The target is a dynein light chain from flowering plants (Mesangiospermae): MLEGKALVEDTDMPIKMQIQAMAYASQALDLYDVLDCKSIAAHIKKEFDKKYGNGWQCVVGSNFGCFFTHTKGTFIYFTLETLNFLIFKGASSPPPPPPPPQ

The starting antibody Fv, with heavy (HC) and light (LC) chains each numbered sequentially: VH: EVQLVESGGGLVQPGGSLRLSCAASGFTISSYNMHWVRQAPGKGLEWVASISQKRGRTSYADSVKGRFTISADTSKNTAYLQMNSLRAEDTAVYYCARATFARGPGDALVTYIDYWGQGTLVTVSS VL: DIQMTQSPSSLSASVGDRVTITCRASQSIDYYLAWYQQKPGKAPKLLIYSATTLQSGVPSRFSGSRSGTDFTLTISSLQPEDFATYYCQQDIPFLPRTFGQGTKVEIK

The predicted pose of the binder on its target:
């Protein structure tokens, strides 16, 4: 058990933003039950939107798969205690339109 | 008025145990993170343990891990530090401390200790 | 873990002098830095949090600043009651908390 320590798995965030991500996650764990991943994620997203502007996404859980497109410099995936945290900002351009139905 | 009053210190032999208490008044301990910080005679401050406000999430310095246990009893508004397998290097004044959050530069949410107790002396000696 | 290195370890100054104490973090800690004052036989007292914000009730002669991983506590005009030891502390919530080793300020 990491006892309040975070382990960064992958990121393209600047170091100051990485510190903020992990600090907000640690704060959320002080406030919410570890099983309340929705509240944990909402706290982190809300703080990121407040500090860095709207459009942030956050996923929290013990086991999940994700596939996504993100704006350069806005992605972090880290572990804190028993949970994995994914934070990113969606791409600044709209996604390509879906192919037309056949 | 915020007050933190530590008690339970004293003289104990190596390998012995003590339980420290930190009675809080003027605030509810379940609304704050609580810490124990110690200071060996003539030395600086060393963080020992923390317990989070709502979940009771604990963390410990490597030097005390496995030997010390922080806890809180909200019905008594009191934090505790159970110290087992005491060693001579655990001799120190033990302070109870309350931590809070504030917005810092750039809207960063920061933590800090805003109130300290008077301390209680633990002496581990033959 | 993050090491906090204070300098100097001690200094002597006269009443009215400007005193500067420096604290360096071994890694980036952003603004997660506080300064405490401890008088002999007493508990520490908070002076500055978030590196630069003065705690309520602390005299305005105290100030804090940050440049990268270097943090400075300044007493603009030293008073007799400022004779004490000063500690910096980082409190990054996902790391063990660490204190600087302290700076003892003595009045000449």
């Amino acid at each position: 058990m990491l006892e309040g320590k975070a382990l960064v798995e992958d990121t393209d965030m600047p170091i100051k933003m990485q510190i903020q991500a992990m600090a907000y996650a640690s704060q959320a764990l002080d406030l919410y039950d570890v099983l309340d991943c929705k509240s944990i994620a909402a706290h982190i997203k809300k703080e990121f939107d407040k500090k860095y502007g709207n459009g942030w996404q956050c996923v929290v859980g013990s086991n999940f798969g994700c596939f996504f497109t993100h704006t350069k410099g806005t992605f972090i995936y880290f572990t804190l205690e028993t949970l994995n945290f994914l934070i990113f900002k969606g791409a600044s351009s709209p996604p390509p339109p879906p192919p037309p139905p056949q | 008025e915020v007050q933190l009053v530590e008690s339970g210190g004293g003289l104990v032999q190596p390998g012995g145990s003590l339980r420290l208490s930190c009675a809080a008044s003027g605030f509810t301990i379940s609304s704050y993170n609580m810490h124990w910080v110690r200071q060996a005679p003539g030395k600086g401050l060393e963080w020992v343990a923390s317990i989070s406000q709502k979940r009771g999430r604990t963390s410990y310095a490597d030097s005390v891990k496995g030997r010390f246990t922080i806890s809180a009893d909200t019905s008594k508004n009191t934090a505790y530090l159970q110290m087992n397998s005491l060693r001579a290097e655990d001799t120190a004044v033990y302070y109870c401390a309350r931590a809070t959050f504030a917005r810092g530069p750039g809207d960063a949410l920061v933590t800090y200790i805003d109130y300290w107790g008077q301390g209680t002396l633990v002496t581990v000696s033959s | 873990d993050i090491q906090m290195t204070q300098s100097p370890s001690s200094l002597s100054a006269s009443v009215g002098d400007r005193v500067t104490i420096t604290c360096r973090a071994s890694q980036s800690i952003d603004y997660y830095l506080a300064w405490y004052q401890q008088k002999p036989g007493k508990a520490p007292k908070l002076l500055i949090y978030s590196a630069t914000t003065l705690q309520s009730g602390v005299p305005s002669r105290f100030s804090g600043s940050r440049s990268g991983t270097d943090f400075t506590l300044t007493i603009s005009s030293l008073q007799p009651e400022d004779f004490a030891t000063y500690y910096c502390q980082q409190d990054i919530p996902f790391l063990p908390r660490t204190f600087g080793q302290g700076t003892k300020v003595e009045i000449k």

All structures and binding outcomes here are computational predictions, and none has been measured.

## Mutant 1

HC R57 hydrogen-bonds to target S26 and forms salt bridges with target D30 and E81. HC R103 pairs with target E47, and LC S28 grazes target I19. What does HC R57V + HC R103N + LC S28Y do?

Result: Computed binding holds steady, and the starting design remains the template for further mutations. The salt bridges vanish, but HC V57 meets target L2, E3 and E81, and LC Y28 meets target K16. Together with new hydrogen bonds from HC K54 and R55, these contacts may compensate.

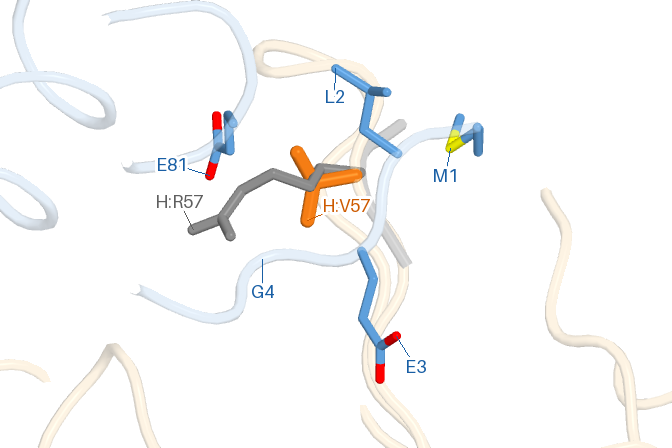
HC R57V near target L2, E3 and E81, old binder overlaid on the new pose, with the old side chain gray, the new orange and target residues blue. Throughout, dashed lines are the polar contacts of just the one model drawn; some don't hold up in repeat predictions, and the text doesn't count them.

## Mutant 2

HC N33 hydrogen-bonds to target D30. Does a ring here, HC N33H, make a difference?

Result: The calculation has no real preference, so the template stays. Histidine keeps the bond and adds packing against the same aspartate, apparently an equivalent solution.

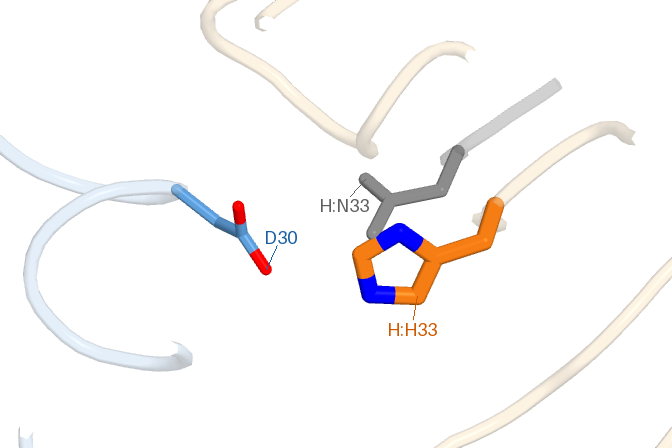
HC N33H beside target D30.

## Mutant 3

Besides its polar contacts with target S26, D30 and E81, HC R57 rests against target L29. How does HC R57W fare?

Result: This mutant is expected to be a weaker binder and is dropped. Tryptophan lies against target M1 and E3 instead, and LC P93 loses its hydrogen bond to target S26. The new packing probably cannot repay the lost polar contacts.

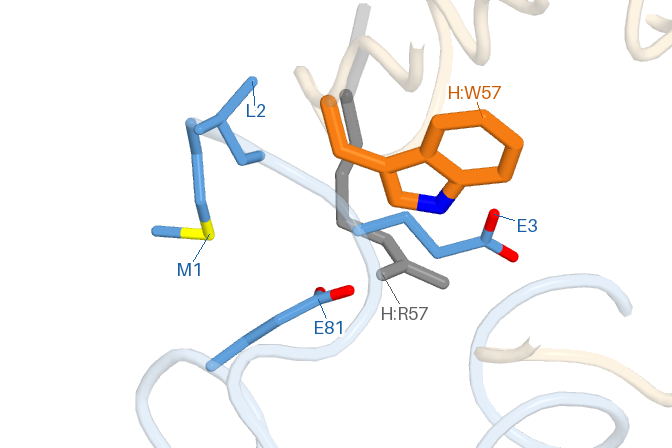
HC R57W near target M1, E3 and E81, old binder overlaid on the new pose.

## Mutant 4

The ring of HC F101 leans on target Q27. What happens with HC F101L?

Result: Predicted binding is about the same, and the template stands. Leucine makes no lasting contact, but a new salt bridge from HC R55 to target D33 may offset that.

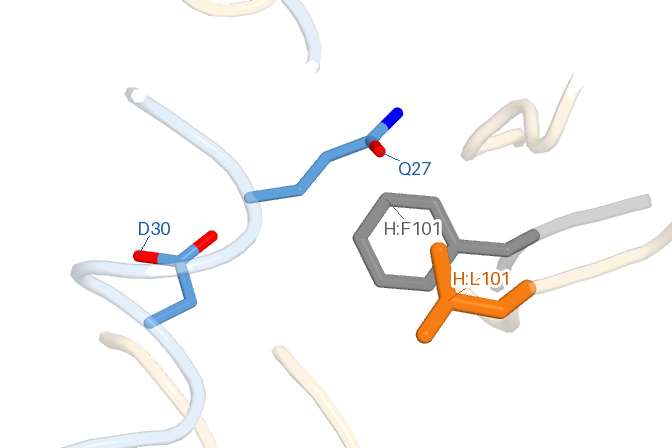
HC F101L with target Q27 and D30.

## Mutant 5

LC D30, in CDR-L1, only brushes target K16 and Q20. What comes of trading its charge for a hydrocarbon, LC D30L?

Result: Computed binding goes up, and this mutant becomes the template. Leucine nestles against K16, I19 and Q20 on a target helix. Lysine and glutamine have nonpolar stems beneath their polar tips, so with the isoleucine they plausibly form a patch better suited to leucine than aspartate.

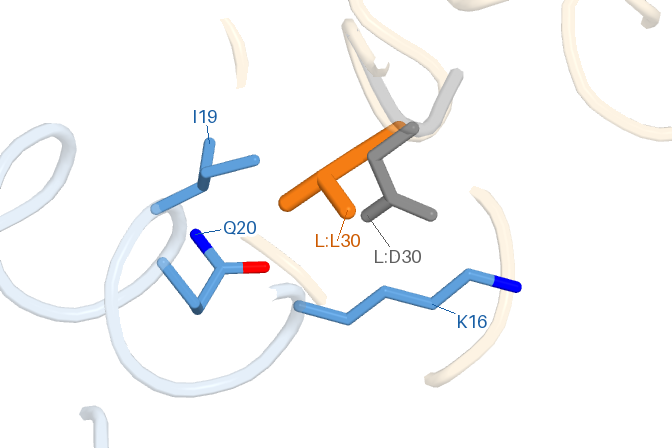
LC D30L with target K16, I19 and Q20.

## Mutant 6

HC N33 bonds to target D30, HC A108 skims target Q20, Y24 and K51, and LC I92 grazes target I19. Where does HC N33H + HC A108E + LC I92V lead?

Result: The combination is predicted to boost binding, and all three mutations enter the template. HC H33 lies against target D30, HC E108 finds no steady partner, and LC V92 stays marginal. The unchanged HC D107 gains a salt bridge to target K50, which may help, but no single mutation can be credited.

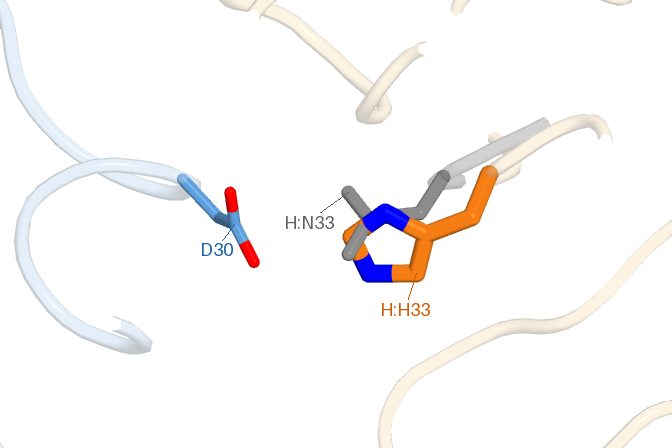
HC N33H next to target D30.

## Mutant 7

HC F101 now touches target Q27 and L31. What does adding a hydroxyl, HC F101Y, change?

Result: Computed binding stays level, and the template keeps phenylalanine. Tyrosine preserves the packing and hydrogen-bonds to target D30, perhaps only repaying the cost of taking those polar groups out of water.

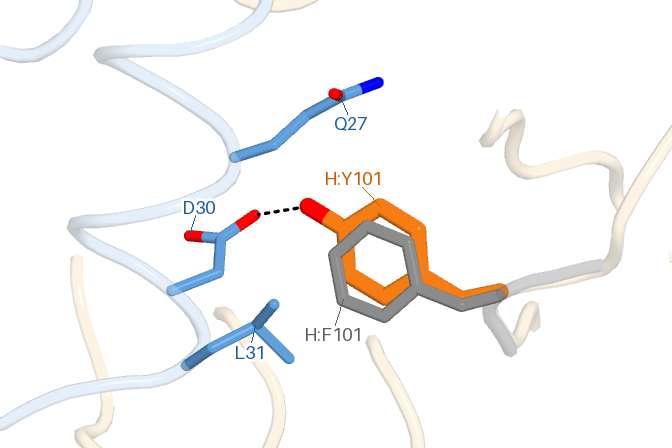
HC F101Y with target Q27, D30 and L31.

## Mutant 8

HC K54 lightly touches target D30 and L31, HC S59 grazes target E3, and LC Y31 hydrogen-bonds to target Q20. What should we expect from HC K54S + HC S59F + LC Y31F?

Result: The calculation strongly disfavors it, so the template stays. HC S54 bonds to the backbone of target D30 and HC F59 covers target E3 and G4, while LC F31 loses hold of target Q20. The missing hydroxyl is one suspect, though its effect is not isolated.

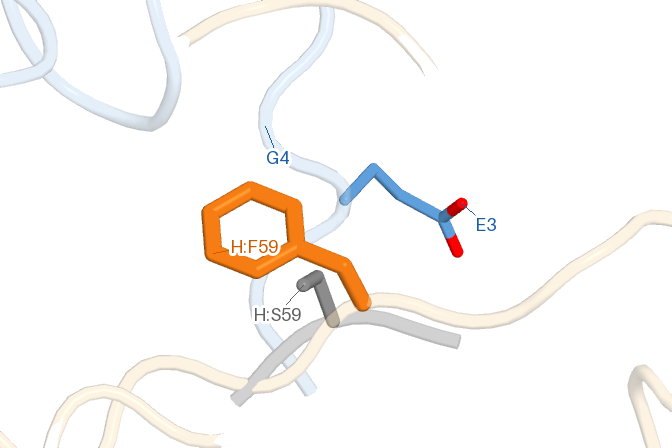
HC S59F with target E3 and G4.

## Mutant 9

HC F101 contacts target Q27 and L31, LC Y31 bonds to target Q20, and LC V92 just reaches target I19. How about HC F101I + LC Y31N + LC V92S?

Result: Computed binding goes down sharply, and the mutant is set aside. None of the new residues holds a contact, and LC L30 slips off target Q20. These losses likely outweigh a new backbone hydrogen bond between LC L95 and target G4.

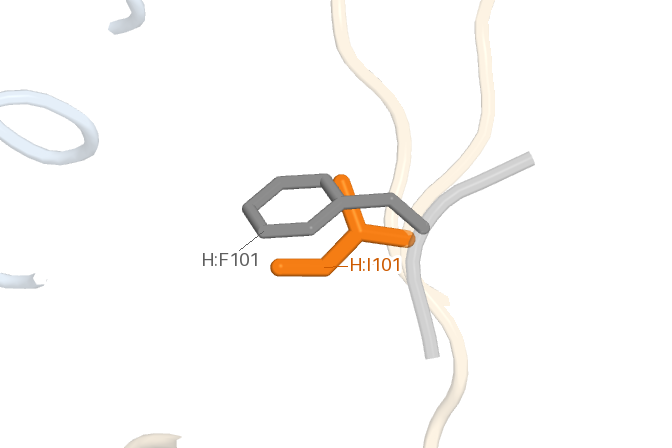
HC F101I, old binder overlaid on the new pose, with no target residue near enough to draw.

## Mutant 10

LC P93, in CDR-L3, sits against target A23 and Q27, its backbone bonded to target S26. What follows from LC P93L?

Result: It is expected to be a much weaker binder, and the template keeps proline. Leucine retains only target A23, and the antibody shifts its pose. Proline restricts backbone rotation, so it may hold this loop in a shape that fits the helix.

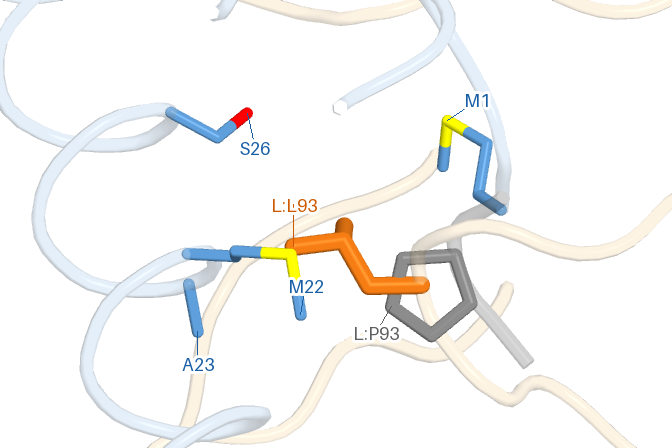
LC P93L near target M22, A23 and S26, old binder overlaid on the new pose.

## Mutant 11

HC S59 and LC V92 graze target E3 and I19 respectively, while HC R103 pairs with target E47 near target K50. What does HC S59R + HC R103K + LC V92Y bring?

Result: These mutations are predicted to diminish binding greatly and are discarded. The antibody cannot be placed reliably on the target, so contacts offer no explanation.

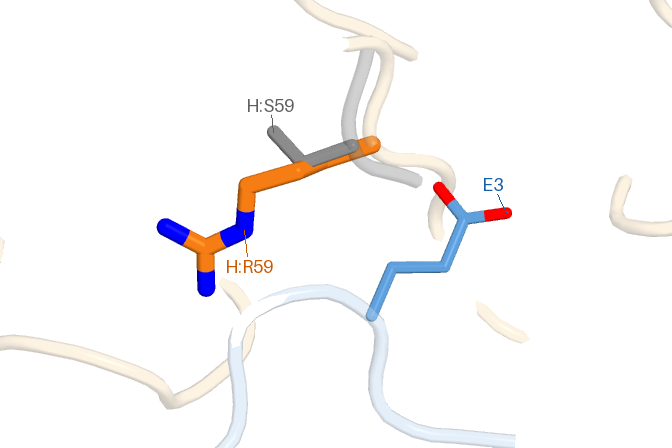
HC S59R with target E3.

## Mutant 12

HC S52 touches target D30, HC F101 touches target Q27 and L31, and the HC L109 backbone bonds to target Q27. Which way does HC S52G + HC F101W + HC L109I go?

Result: Computed binding goes down, leaving the template unchanged. HC W101 bonds to target D30 and HC I109 spreads over target A23, Y24 and Q27, but HC G52 hardly reaches the target. The backbone bond to target Q27 disappears, as do those from LC Y31 and Y32 to target Q20, which may explain the decline.

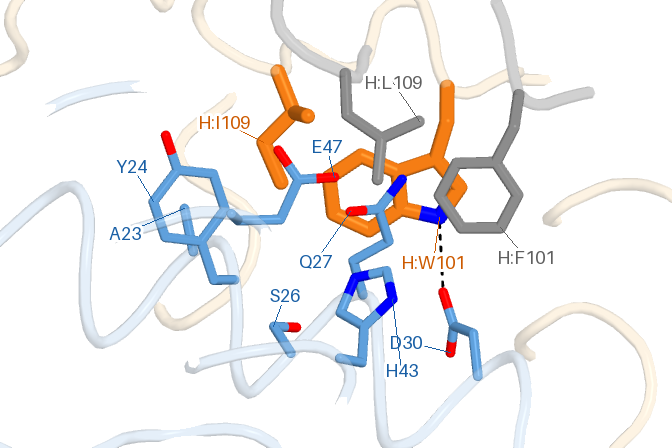
HC F101W + HC L109I with target A23, Y24, S26, Q27 and D30.

## Mutant 13

LC L30 covers target K16, I19 and Q20. How does this patch respond to an aromatic ring, LC L30F?

Result: The mutation is heavily disfavored by the calculation, and leucine stays. Phenylalanine trades target Q20 for I15, the pose shifts, and HC S52 and R55 lose packing. The patch seems to select for size and shape as well as hydrophobicity.

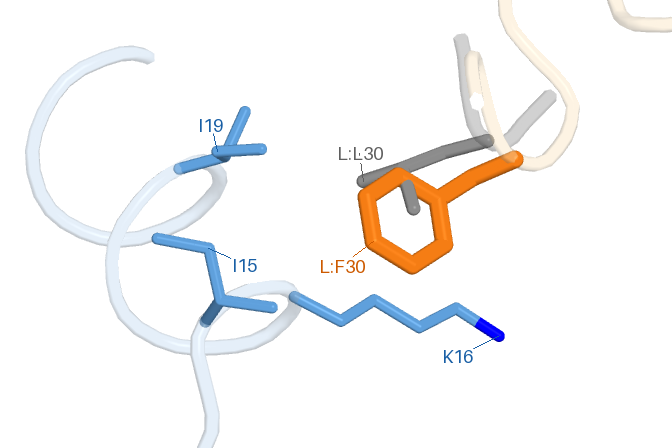
LC L30F near target I15, K16 and I19, old binder overlaid on the new pose.

## Mutant 14

HC Q53 skims target D30 and L31, LC F94 lies among target A6, I19, M22 and A23, and LC P96 has no steady partner. What is the effect of HC Q53T + LC F94S + LC P96T?

Result: A weaker binder is expected, so the template stands. LC S94 keeps only target M22, LC T96 grazes target K5, and HC T53 makes no lasting contact. Uncovering the nonpolar patch is a likely cause, though the other mutations may contribute.

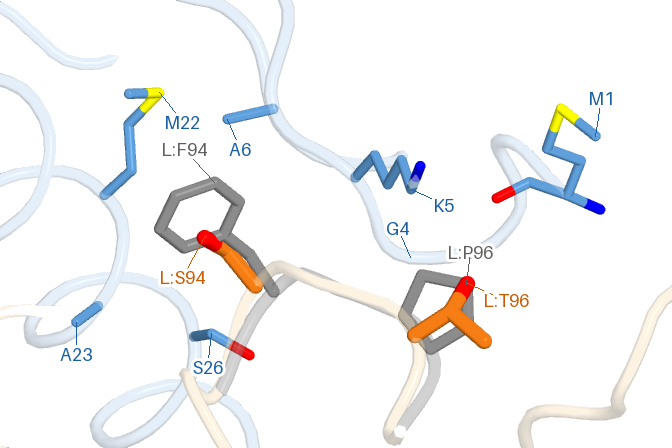
LC F94S + LC P96T with target K5, A6, M22 and A23.

## Mutant 15

HC S52, in CDR-H2, rests against target D30. What happens when HC S52L puts a larger, nonpolar side chain there?

Result: The calculation favors it, and it becomes the template. Leucine contacts the same aspartate, while HC R55 gains hydrogen bonds to the backbone of target D30 and L31. The benefit may be indirect, with leucine helping to position its neighbor.

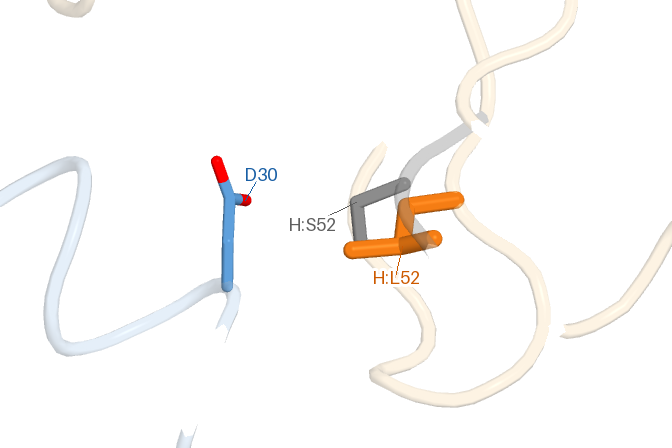
HC S52L beside target D30.

## Mutant 16

LC P93 still touches target A23 and Q27 and bonds to target S26. With HC L52 in place, how does LC P93L fare?

Result: It is predicted to diminish binding and is not kept. Leucine now preserves the bond to target S26 and contact with Q27, but loses A23. On neither template does it reproduce all of proline's contacts, again suggesting a need for proline's shape.

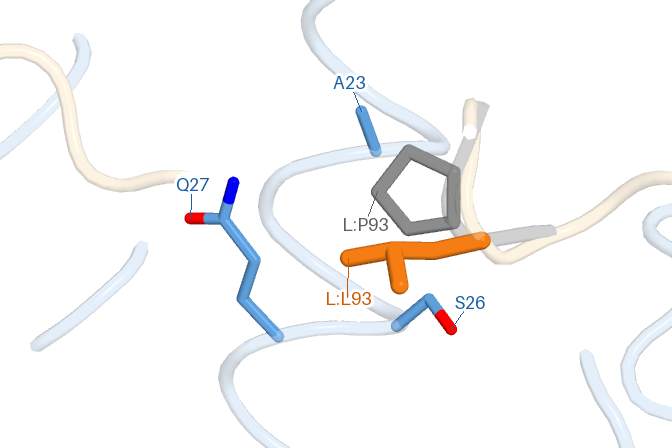
LC P93L with target A23, S26 and Q27.

## What this target wants

The best design is mutant 15, HC N33H + HC S52L + HC A108E + LC D30L + LC I92V, expected to be a far stronger binder than the start: VH: EVQLVESGGGLVQPGGSLRLSCAASGFTISSYHMHWVRQAPGKGLEWVASILQKRGRTSYADSVKGRFTISADTSKNTAYLQMNSLRAEDTAVYYCARATFARGPGDELVTYIDYWGQGTLVTVSS VL: DIQMTQSPSSLSASVGDRVTITCRASQSILYYLAWYQQKPGKAPKLLIYSATTLQSGVPSRFSGSRSGTDFTLTISSLQPEDFATYYCQQDVPFLPRTFGQGTKVEIK

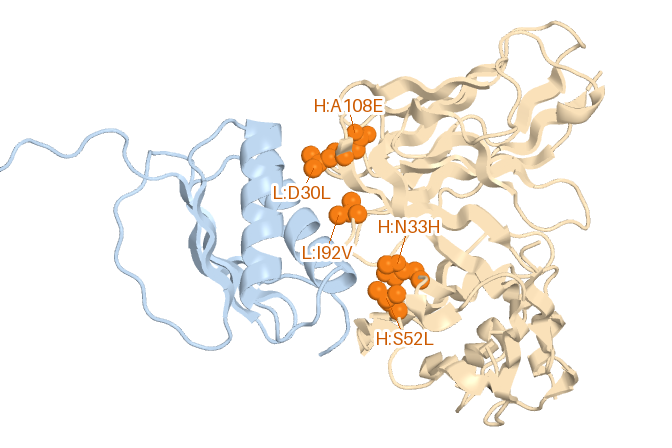
The final complex, target pale blue and binder pale orange, with side chains that differ from the start as orange spheres.

Along the target helix from K16 to Q27, the predictions favor well-fitted nonpolar side chains: leucine at LC 30, proline at LC 93 and probably phenylalanine at LC 94. Tyrosines at LC 31 and 32 supply hydrogen bonds to target Q20, and the HC L109 backbone supplies one to target Q27.

Around target D30, they favor leucine at HC 52 among hydrogen-bond donors, namely HC H33, R55 and R57, the last also pairing with target E81. HC 101 tolerates phenylalanine, tyrosine or leucine. Farther out, HC K65, R103 and D107 complement the charges of target E3, E47 and K50, although their individual worth is untested.

The predictions disfavor tryptophan at HC 57, phenylalanine at LC 30 and leucine at LC 93, along with combinations that remove LC F94 or break the hydrogen bonds to target Q20. Added bulk is favored only where the surrounding polar contacts largely survive.